Client: What chemical problem does this site on the Mycoplasmatota serine/threonine-protein phosphatase pose?

Consultant: Its hydrophobic side chains are scattered among polar and acidic ones, so a binder has to cover greasy patches without stranding the polar groups beside them. Every structure and outcome here is computed, and none comes from an assay.

Client: The target sequence is MQWLVKSIKGDFRDENQDRVEIIEKDNTVLALLCDGMGGHFGGSFASSIAVNVIAKEFLDNFNSNLGDHKKWFYDLIDIVKINMKRQSINEEMHDMGTTLTAALILKKQKKIIIFNSGDSRTYILNKNNDLIQITVDHNYYNQLIQEGYDKVIANSQRESKYLTSALGPTKKTTLEVFELNTESYMKTRSILLTSDGVHSFLNNDEIELIVRNCDLSLKNRIETILTSAQIANSNDNISVALIDFEEEDYV

The starting design, an 88-residue minibinder, is MSTKEKKKEFLEEFLERQAQRKERAQDLLDELEAELEELEDDDDDDDDDEDIRDLKAIISYYKELIPYISAEARTAVIELLEADEDDD

Predicted complex (target, then binder):
């Protein structure tokens, strides 16, 4: 299994509040992407706490033979929120928060478990070269879609991008979990994580054209995603994680 | 602002963004094609073969992207015209 991550501040933001990391332990790969929000310190602080606490707990205590990986991760998110609350030392930090999108790739069990809170995304590229968005954005746009509004009307609302879930000391947190069974695992070629600096400016068909391109190296697929988002006038932090399966990952 | 007025404003802004995006993509494609021409005219050796292959793949992507941008713009124009008809 090969992977690369890239995260850039972009030209319009004062700092990069995105955090992206891929770590491996016990025949298990954990990919994480957190998009921080809040004042100058709050967003970077929140996304850093989330990634650092999750990564440390995974490296120190994860065991792929433990029964309930969903419960393990859900309990871990509670630890993240407690850490954020304890480290929120002033009222300005109380409004800090971060998204989370994560893929837990269990190579022994041939399973993928995806976790999401907010509007960062996890996609799967299958062996038919279809890019499938697994996560559903936790925003007002999707609330309106569920209420029956058409896509153009939902996108036209001022509040359409407002999050309905995030991690933070005072944030409402909904952790949504998606399990991909062995059949789905065996059909997976790649896993892609993006911040909204990518997918607010590139639609899923445009991203698919890049990720499925066998003539582009892993590095060049990532660089082309970033460049295409910048051409589309992305004014946000831009972050990508791309994981390619290899033949040994199916055995 | 009414729901219809918000929808029309969104579509008009979308069309403007797609036009700018198409222009920027075309400018980048022209630069990449010029870079490819320079690499292919270099007599030095085979060291450039991987770079040429990679550049051709990136060029091929932008050649697909530009018509796609135009197709999305046409869809938005149709939606905008339909929104005007509903005002009557």
């Amino acid at each position: 299994m090969q992977w690369l991550v890239k995260s850039i501040k972009g030209d319009f933001r004062d700092e990069n509040q995105d955090r992206v990391e891929i770590i491996e332990k016990d025949n298990t790969v954990l990919a994480l992407l957190c998009d921080g929000m809040g004042g100058h310190f709050g967003g970077s602080f929140a996304s850093s706490i989330a990634v650092n606490v999750i990564a440390k707990e995974f490296l120190d205590n994860f065991n792929s033979n433990l029964g309930d990986h969903k419960k393990w991760f859900y309990d871990l998110i509670d630890i993240v929120k407690i850490n954020m609350k304890r480290q929120s030392i002033n009222e300005e930090m109380h409004d800090m928060g971060t998204t989370l999108t994560a893929a837990l790739i269990l190579k022994k069990q041939k399973k993928i478990i995806i976790f999401n809170s907010g509007d960062s995304r996890t996609y799967i590229l299958n062996k038919n070269n279809d890019l499938i968005q697994i996560t559903v954005d936790h925003n007002y746009y999707n609330q309106l879609i569920q209420e029956g509004y058409d896509k153009v009307i939902a996108n036209s609302q001022r509040e359409s991008k407002y999050l309905t879930s995030a991690l933070g000391p005072t944030k409402k947190t909904t952790l949504e979990v998606f399990e991909l069974n062995t059949e789905s695992y065996m059909k997976t070629r790649s896993i892609l994580l993006t911040s909204d600096g990518v997918h607010s400016f590139l639609n899923n068909d445009e991203i698919e054209l890049i990720v499925r391109n066998c003539d582009l190296s892993l590095k060049n697929r990532i660089e082309t995603i970033l460049t295409s988002a910048q051409i589309a006038n992305s004014n946000d932090n831009i972050s990508v994680a791309l994981i390619d399966f290899e033949e040994e990952d199916y055995v | 602002m009414s729901t219809k007025e918000k929808k029309k404003e969104f579509l008009e802004e979308f069309l403007e963004r797609q036009a700018q995006r198409k222009e920027r993509a075309q400018d980048l494609l022209d630069e990449l094609e010029a870079e490819l021409e320079e690499l292919e005219d270099d007599d030095d050796d085979d060291d450039d073969d991987e770079d040429i292959r990679d550049l051709k793949a990136i060029i091929s992507y932008y050649k697909e992207l530009i018509p796609y941008i135009s197709a999305e713009a046409r869809t938005a124009v149709i939606e905008l015209l339909e929104a005007d008809e509903d005002d009557d």

Should I prioritize Tyr62 to His, in the binder's second helix?

Consultant: No, predicted binding falls sharply. Tyr62 rests against the target's Ile231, and with His the complex has no reliable pose. A smaller, more polar ring may cover that isoleucine poorly. The starting sequence remains the working design.

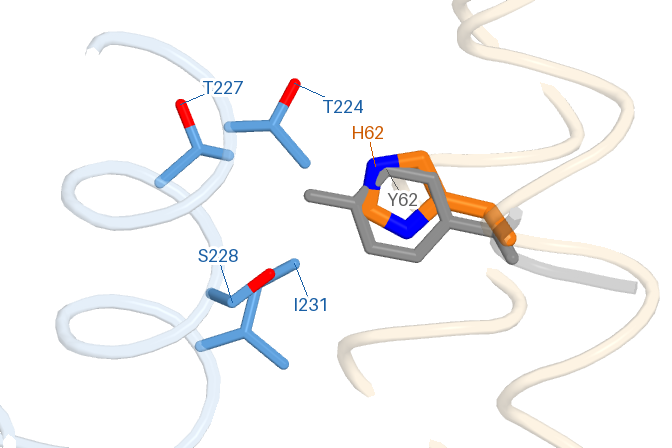
Tyr62 to His near target Thr224, Thr227, Ser228 and Ile231, with the old side chain gray, the new one orange and target residues blue. Here and below, any dashes link polar atoms that lie close in one sampled model; the discussion ignores those that don't recur across predictions.

Client: True or false: Asp54 to Asn with Tyr62 to Phe would favor binding.

Consultant: False; the pair is predicted to disfavor it, so neither is kept. Phe62 lies against target Ile231 and Thr224, but Asn54 only grazes Asn220, to which Asp54 hydrogen-bonds. The binder's first helix also loses contacts. I cannot separate the two edits' effects.

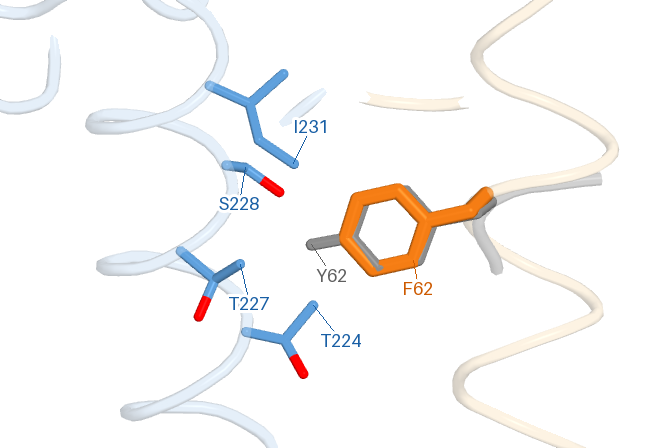
Tyr62 to Phe near target Thr224, Thr227, Ser228 and Ile231.

Client: Should Leu11 to Phe, in the first helix, go into affinity maturation?

Consultant: It is optional, since predicted binding is about the same. Either side chain leans on target Val152, so the extra bulk seems to add little, while binder Lys6 loses its hydrogen bond to Gln157. Leu11 stays.

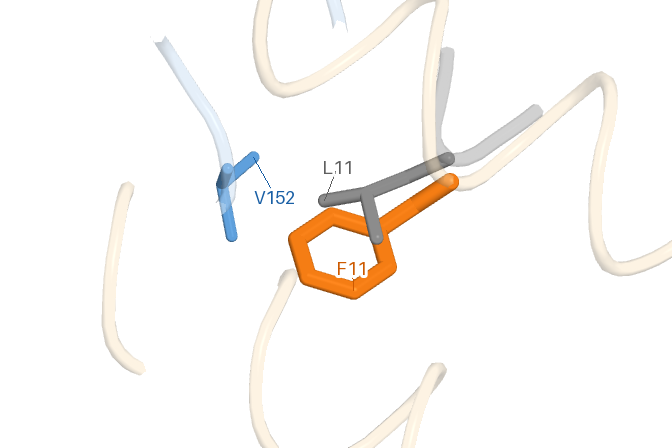
Leu11 to Phe beside target Val152.

Client: Is the design with Arg24 to Thr and Ala25 to Lys worse than the working design?

Consultant: Yes, far worse in the prediction, and it is dropped. Arg24 lies against target Ile231 and hydrogen-bonds to its backbone, while Ala25 just brushes it. The variant has no dependable pose. Thr may not reach that backbone, or Lys may crowd the patch.

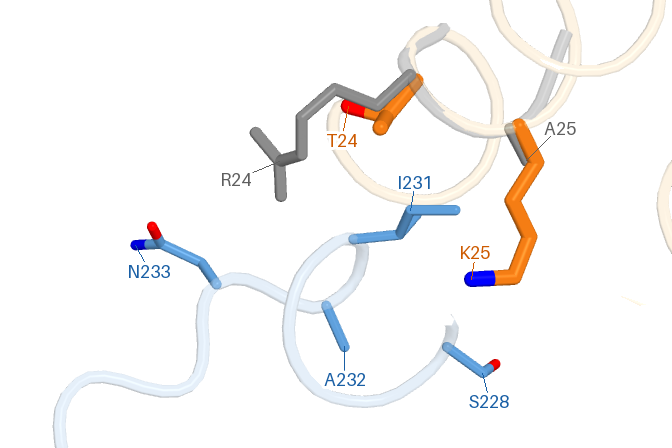
Arg24 to Thr and Ala25 to Lys, laid onto the earlier design's pose, near target Ser228, Ile231, Ala232 and Asn233.

Client: Is binding lost with Lys7 to Asn and Tyr62 to Asn?

Consultant: Yes, predicted binding declines steeply, so both are set aside. Lys7 covers target Val152 and Tyr62 covers Ile231, and without them no convincing pose emerges. Short amides probably shield those residues poorly, though either edit could be responsible.

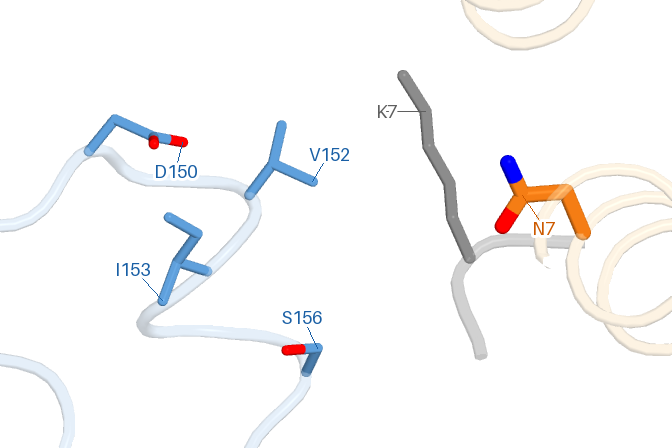
Lys7 to Asn near target Asp150, Val152, Ile153 and Ser156.

Client: What happens to affinity with Phe10 to Met?

Consultant: Predicted affinity holds steady. Phe10 spreads over target Val152, Asn155 and Ser156, whereas Met only skims Asn155, and neighboring contacts loosen too. This patch may contribute less than its contacts suggest. Phe10 stays.

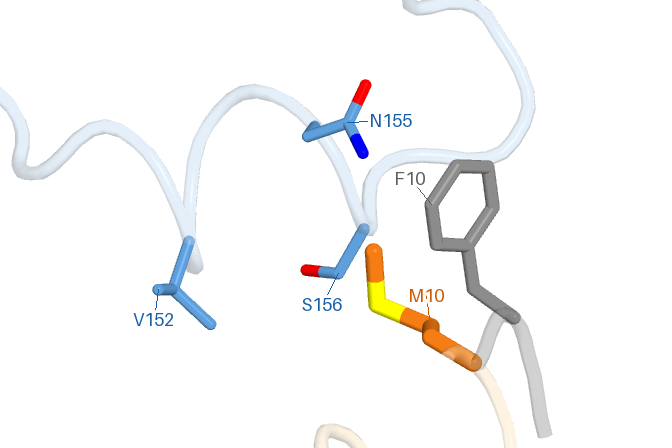
Phe10 to Met near target Val152, Asn155 and Ser156.

Client: Should I prioritize Lys7 to Tyr with Arg24 to Asn?

Consultant: There is no particular reason to; predicted binding is essentially unchanged, and neither is kept. Tyr7 still covers target Val152, and Asn24 preserves both the packing on Ile231 and the bond to its backbone. Those roles may matter more than the positive charges.

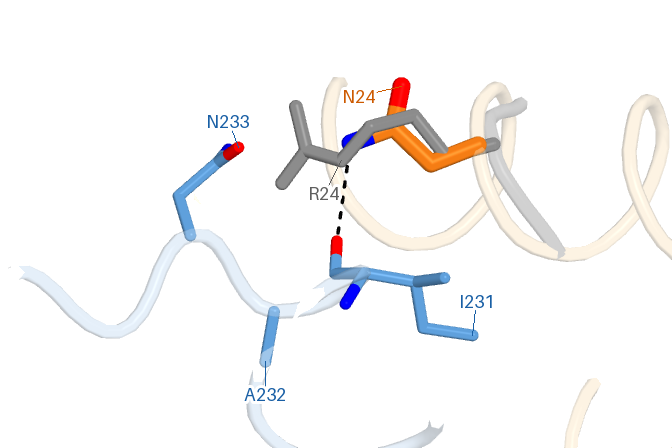
Arg24 to Asn near target Ile231, Ala232 and Asn233.

Client: True or false: Leu28 to Tyr with Ala57 to Gly would favor binding.

Consultant: True, as modelled, and both enter the working design. In the first helix, Tyr28 extends leucine's contact with target Ile231 to Thr227. In the second, Gly57 gives up alanine's packing on Asp215 and Leu216, and its backbone hydrogen-bonds to Asn213. Binder Tyr61 and Glu64 also settle against Ser228 and Leu209, respectively. Wider coverage, a closer approach or both could be helping.

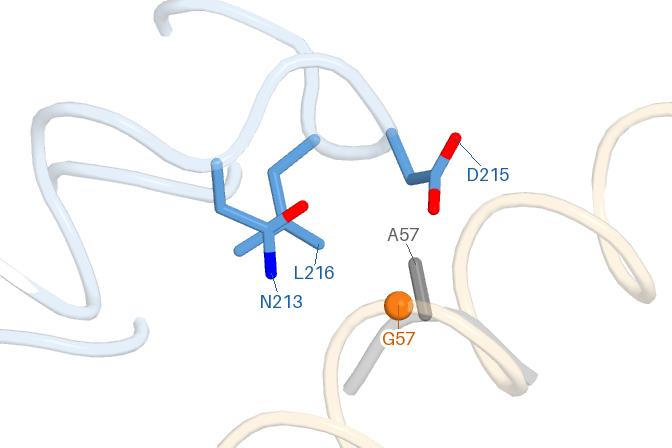
Ala57 to Gly near target Asn213, Asp215 and Leu216.

Client: Should Leu65 to Phe go into affinity maturation?

Consultant: No, it is predicted to undermine binding. Both side chains sit against target Glu206, but with Phe, binder residues 10 and 11 lose contact with Val152. The larger ring may shift how the binder sits. Leu65 stays.

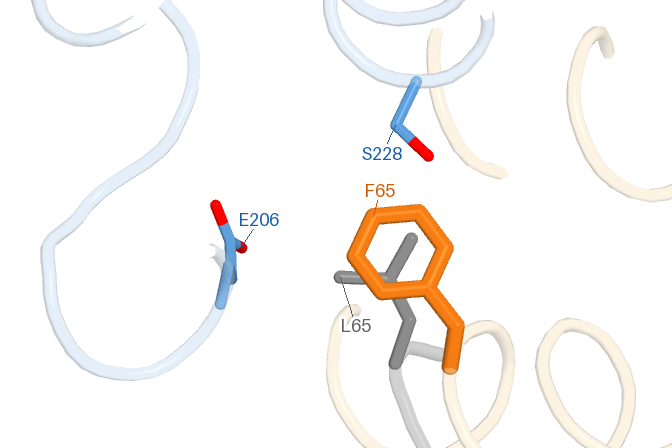
Leu65 to Phe near target Glu206 and Ser228.

Client: Is the design with Lys6 to Tyr and Arg24 to Trp worse than the working design?

Consultant: Yes, it is predicted to be much worse, and is discarded. Position 6 hardly meets the target with either residue. Trp24 lies on target Ile231 and Asn233 but lacks arginine's bond to the Ile231 backbone. That loss is a plausible cause, though the edit is not isolated.

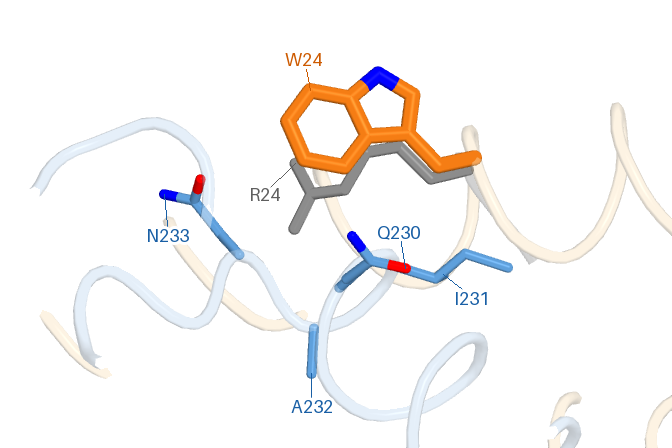
Arg24 to Trp near target Gln230, Ile231, Ala232 and Asn233.

Client: Is binding lost with Thr3 to Asp?

Consultant: No, predicted binding improves, and Asp3 joins the working design. Thr3 rests on target Ile153, while Asp only grazes Ile153 and Gln157, so the contacts do not explain the gain. An acidic residue near the start of a helix can stabilize it, which might apply here.

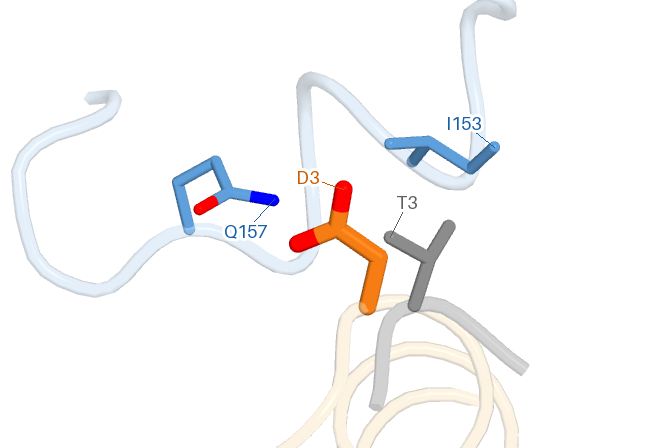
Thr3 to Asp near target Ile153 and Gln157.

Client: What happens to affinity with Tyr62 to Arg and Leu65 to Ile?

Consultant: Predicted affinity falls, so neither is kept. Ile65 still meets target Glu206, but Arg62 trades packing on Ile231 for hydrogen bonds to Ser228 and the Thr224 backbone. Binder Asp54, Gly57 and Tyr61 lose hydrogen bonds of their own, so the new ones may come at their neighbors' expense.

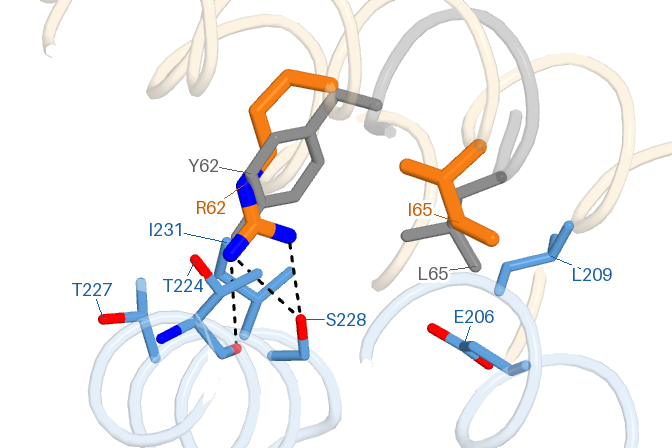
Tyr62 to Arg and Leu65 to Ile near target Glu206, Leu209, Thr224, Thr227, Ser228 and Ile231.

Client: Should I prioritize Lys7 to Ser with Tyr28 to Arg?

Consultant: No, predicted binding drops a long way, and both are left out. In the working design, Lys7 forms a salt bridge with target Asp150 and covers Val152; Ser loses the bridge and scarcely reaches the valine. Arg28 keeps Ile231 but loses Thr227. Either retreat could matter.

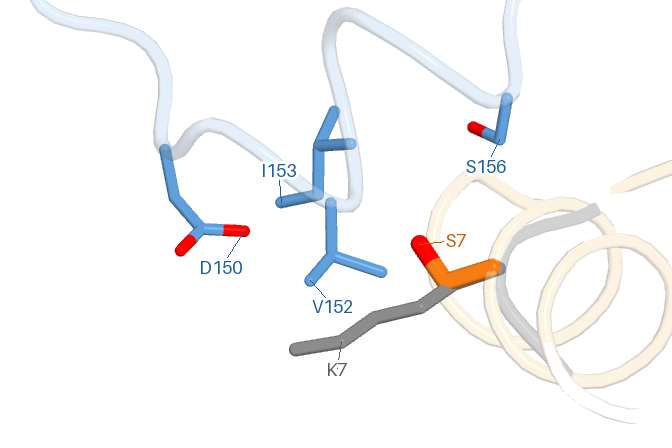
Lys7 to Ser near target Asp150, Val152, Ile153 and Ser156.

Client: True or false: Tyr68 to Trp would favor binding.

Consultant: False; it is predicted to disfavor it strongly, so Tyr68 stays. This second-helix tyrosine lies on target Leu209, whereas Trp lies against Asn203 and Glu206. The larger ring seems to exchange a hydrophobic partner for less suitable polar ones.

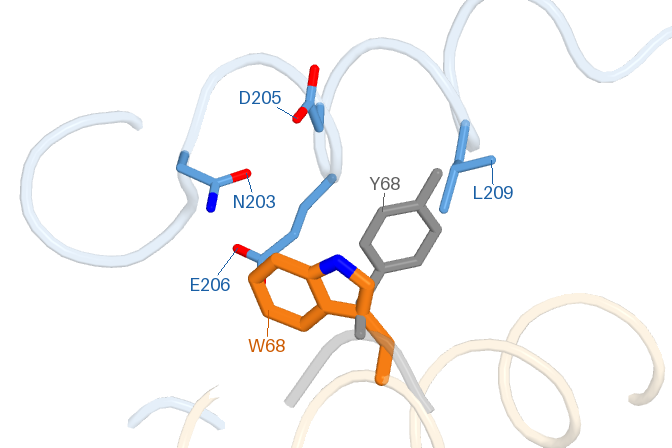
Tyr68 to Trp near target Asn203, Asp205, Glu206 and Leu209.

Client: Should Leu65 to Thr with Tyr68 to Leu go into affinity maturation?

Consultant: No, the pair is predicted to weaken binding and is dropped. Leu65's packing on target Glu206 and Tyr68's on Leu209 give way to glancing contacts with Leu209, and binder Lys7 loses its salt bridge. The smaller side chains probably leave this area underfilled.

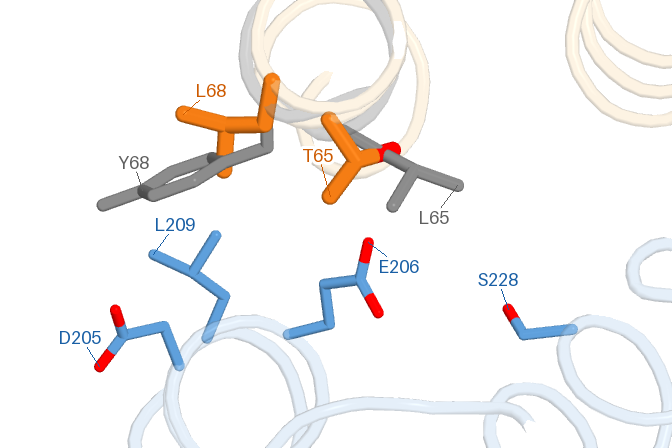
Leu65 to Thr and Tyr68 to Leu near target Asp205, Glu206, Leu209 and Ser228.

Client: Is the Met1 to Pro design worse than the working design?

Consultant: No, their predicted binding is comparable. Neither residue makes lasting contact with the target from this loop at the binder's tip, which likely explains the indifference. Met1 stays.

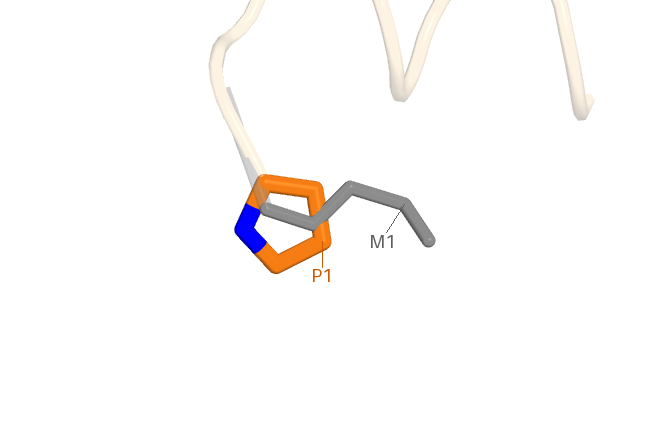
Met1 to Pro, with no target residue close enough to draw.

Client: Is binding lost with Asp54 to Asn and Ile58 to Lys?

Consultant: No, predicted binding rises, and both join the working design. Asn54 keeps aspartate's hydrogen bonds to target Asn220 and the Ser217 backbone, adds one to the Ser217 side chain, and packs against Asn220. Lys58 leaves isoleucine's partner, Leu216, to lie along Asn220 and bond to it. Hydrogen-bond donors seem to suit this polar patch, but Asn54 also appeared in a design predicted to be weaker, so the credit belongs to the pair.

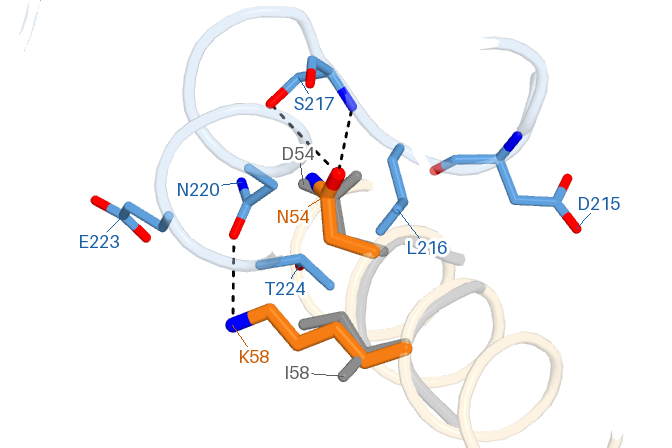
Asp54 to Asn and Ile58 to Lys near target Asp215, Leu216, Ser217, Asn220, Glu223 and Thr224.

Client: What happens to affinity with Asp44 to Pro and Tyr62 to Phe?

Consultant: Predicted affinity is about level, and neither is adopted. Position 44 sits in a binder loop with no stable target contact either way. Phe62 covers target Ile231 as Tyr does, suggesting that the ring matters more than its hydroxyl.

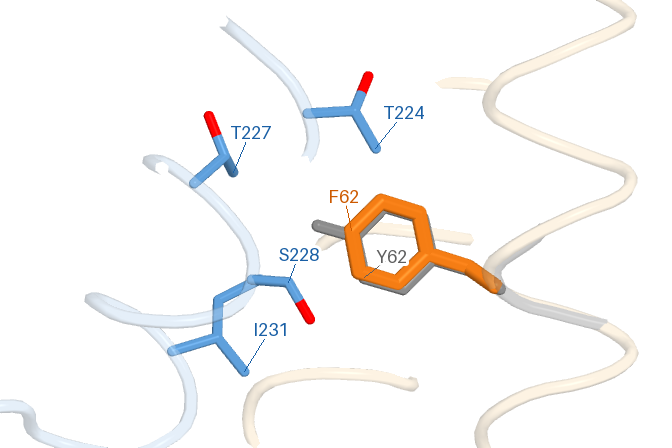
Tyr62 to Phe near target Thr224, Thr227, Ser228 and Ile231.

Client: Which design comes out best overall?

Consultant: The one carrying Thr3 to Asp, Leu28 to Tyr, Asp54 to Asn, Ala57 to Gly and Ile58 to Lys. It is predicted to bind far better than the start, with a confidently modelled interface. Its sequence is MSDKEKKKEFLEEFLERQAQRKERAQDYLDELEAELEELEDDDDDDDDDEDIRNLKGKISYYKELIPYISAEARTAVIELLEADEDDD

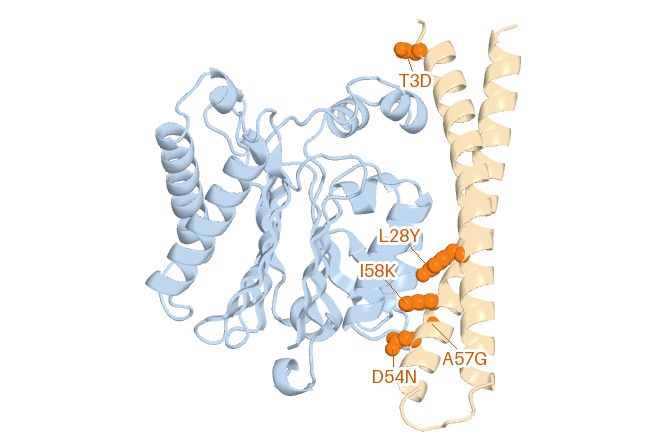
The whole final complex, with the target pale blue, the binder pale orange and side chains that differ from the start as orange spheres.

Client: So what does this target want from a binder?

Consultant: The predictions favor surrounding target Ile231 with a hydrophobic aromatic ring at binder position 62, Tyr at 28, and a residue at 24 that bonds to its backbone, as Arg and Asn do. Around Leu209 and Glu206, they favor Tyr68 and Leu65. Binder Tyr61 and Arg21 also sit there, packing on Leu209 and salt-bridging Glu206 respectively, though neither is varied.

The polar stretch from target Asn213 to Asn220 is best served by Asn54 with Lys58, and by Gly57, which comes paired with Tyr28. Near Val152, the predictions favor Asp3 and a side chain at 7 large enough to cover the valine, while positions 10 and 11 tolerate the hydrophobic swaps tried.

They disfavor His at 62, Phe at 65 and Trp at 68. On the less direct evidence of paired edits, they also argue against Asn or Arg at 62, Thr or Trp at 24, Arg at 28, short polar residues at 7, and shrinking 65 and 68 together.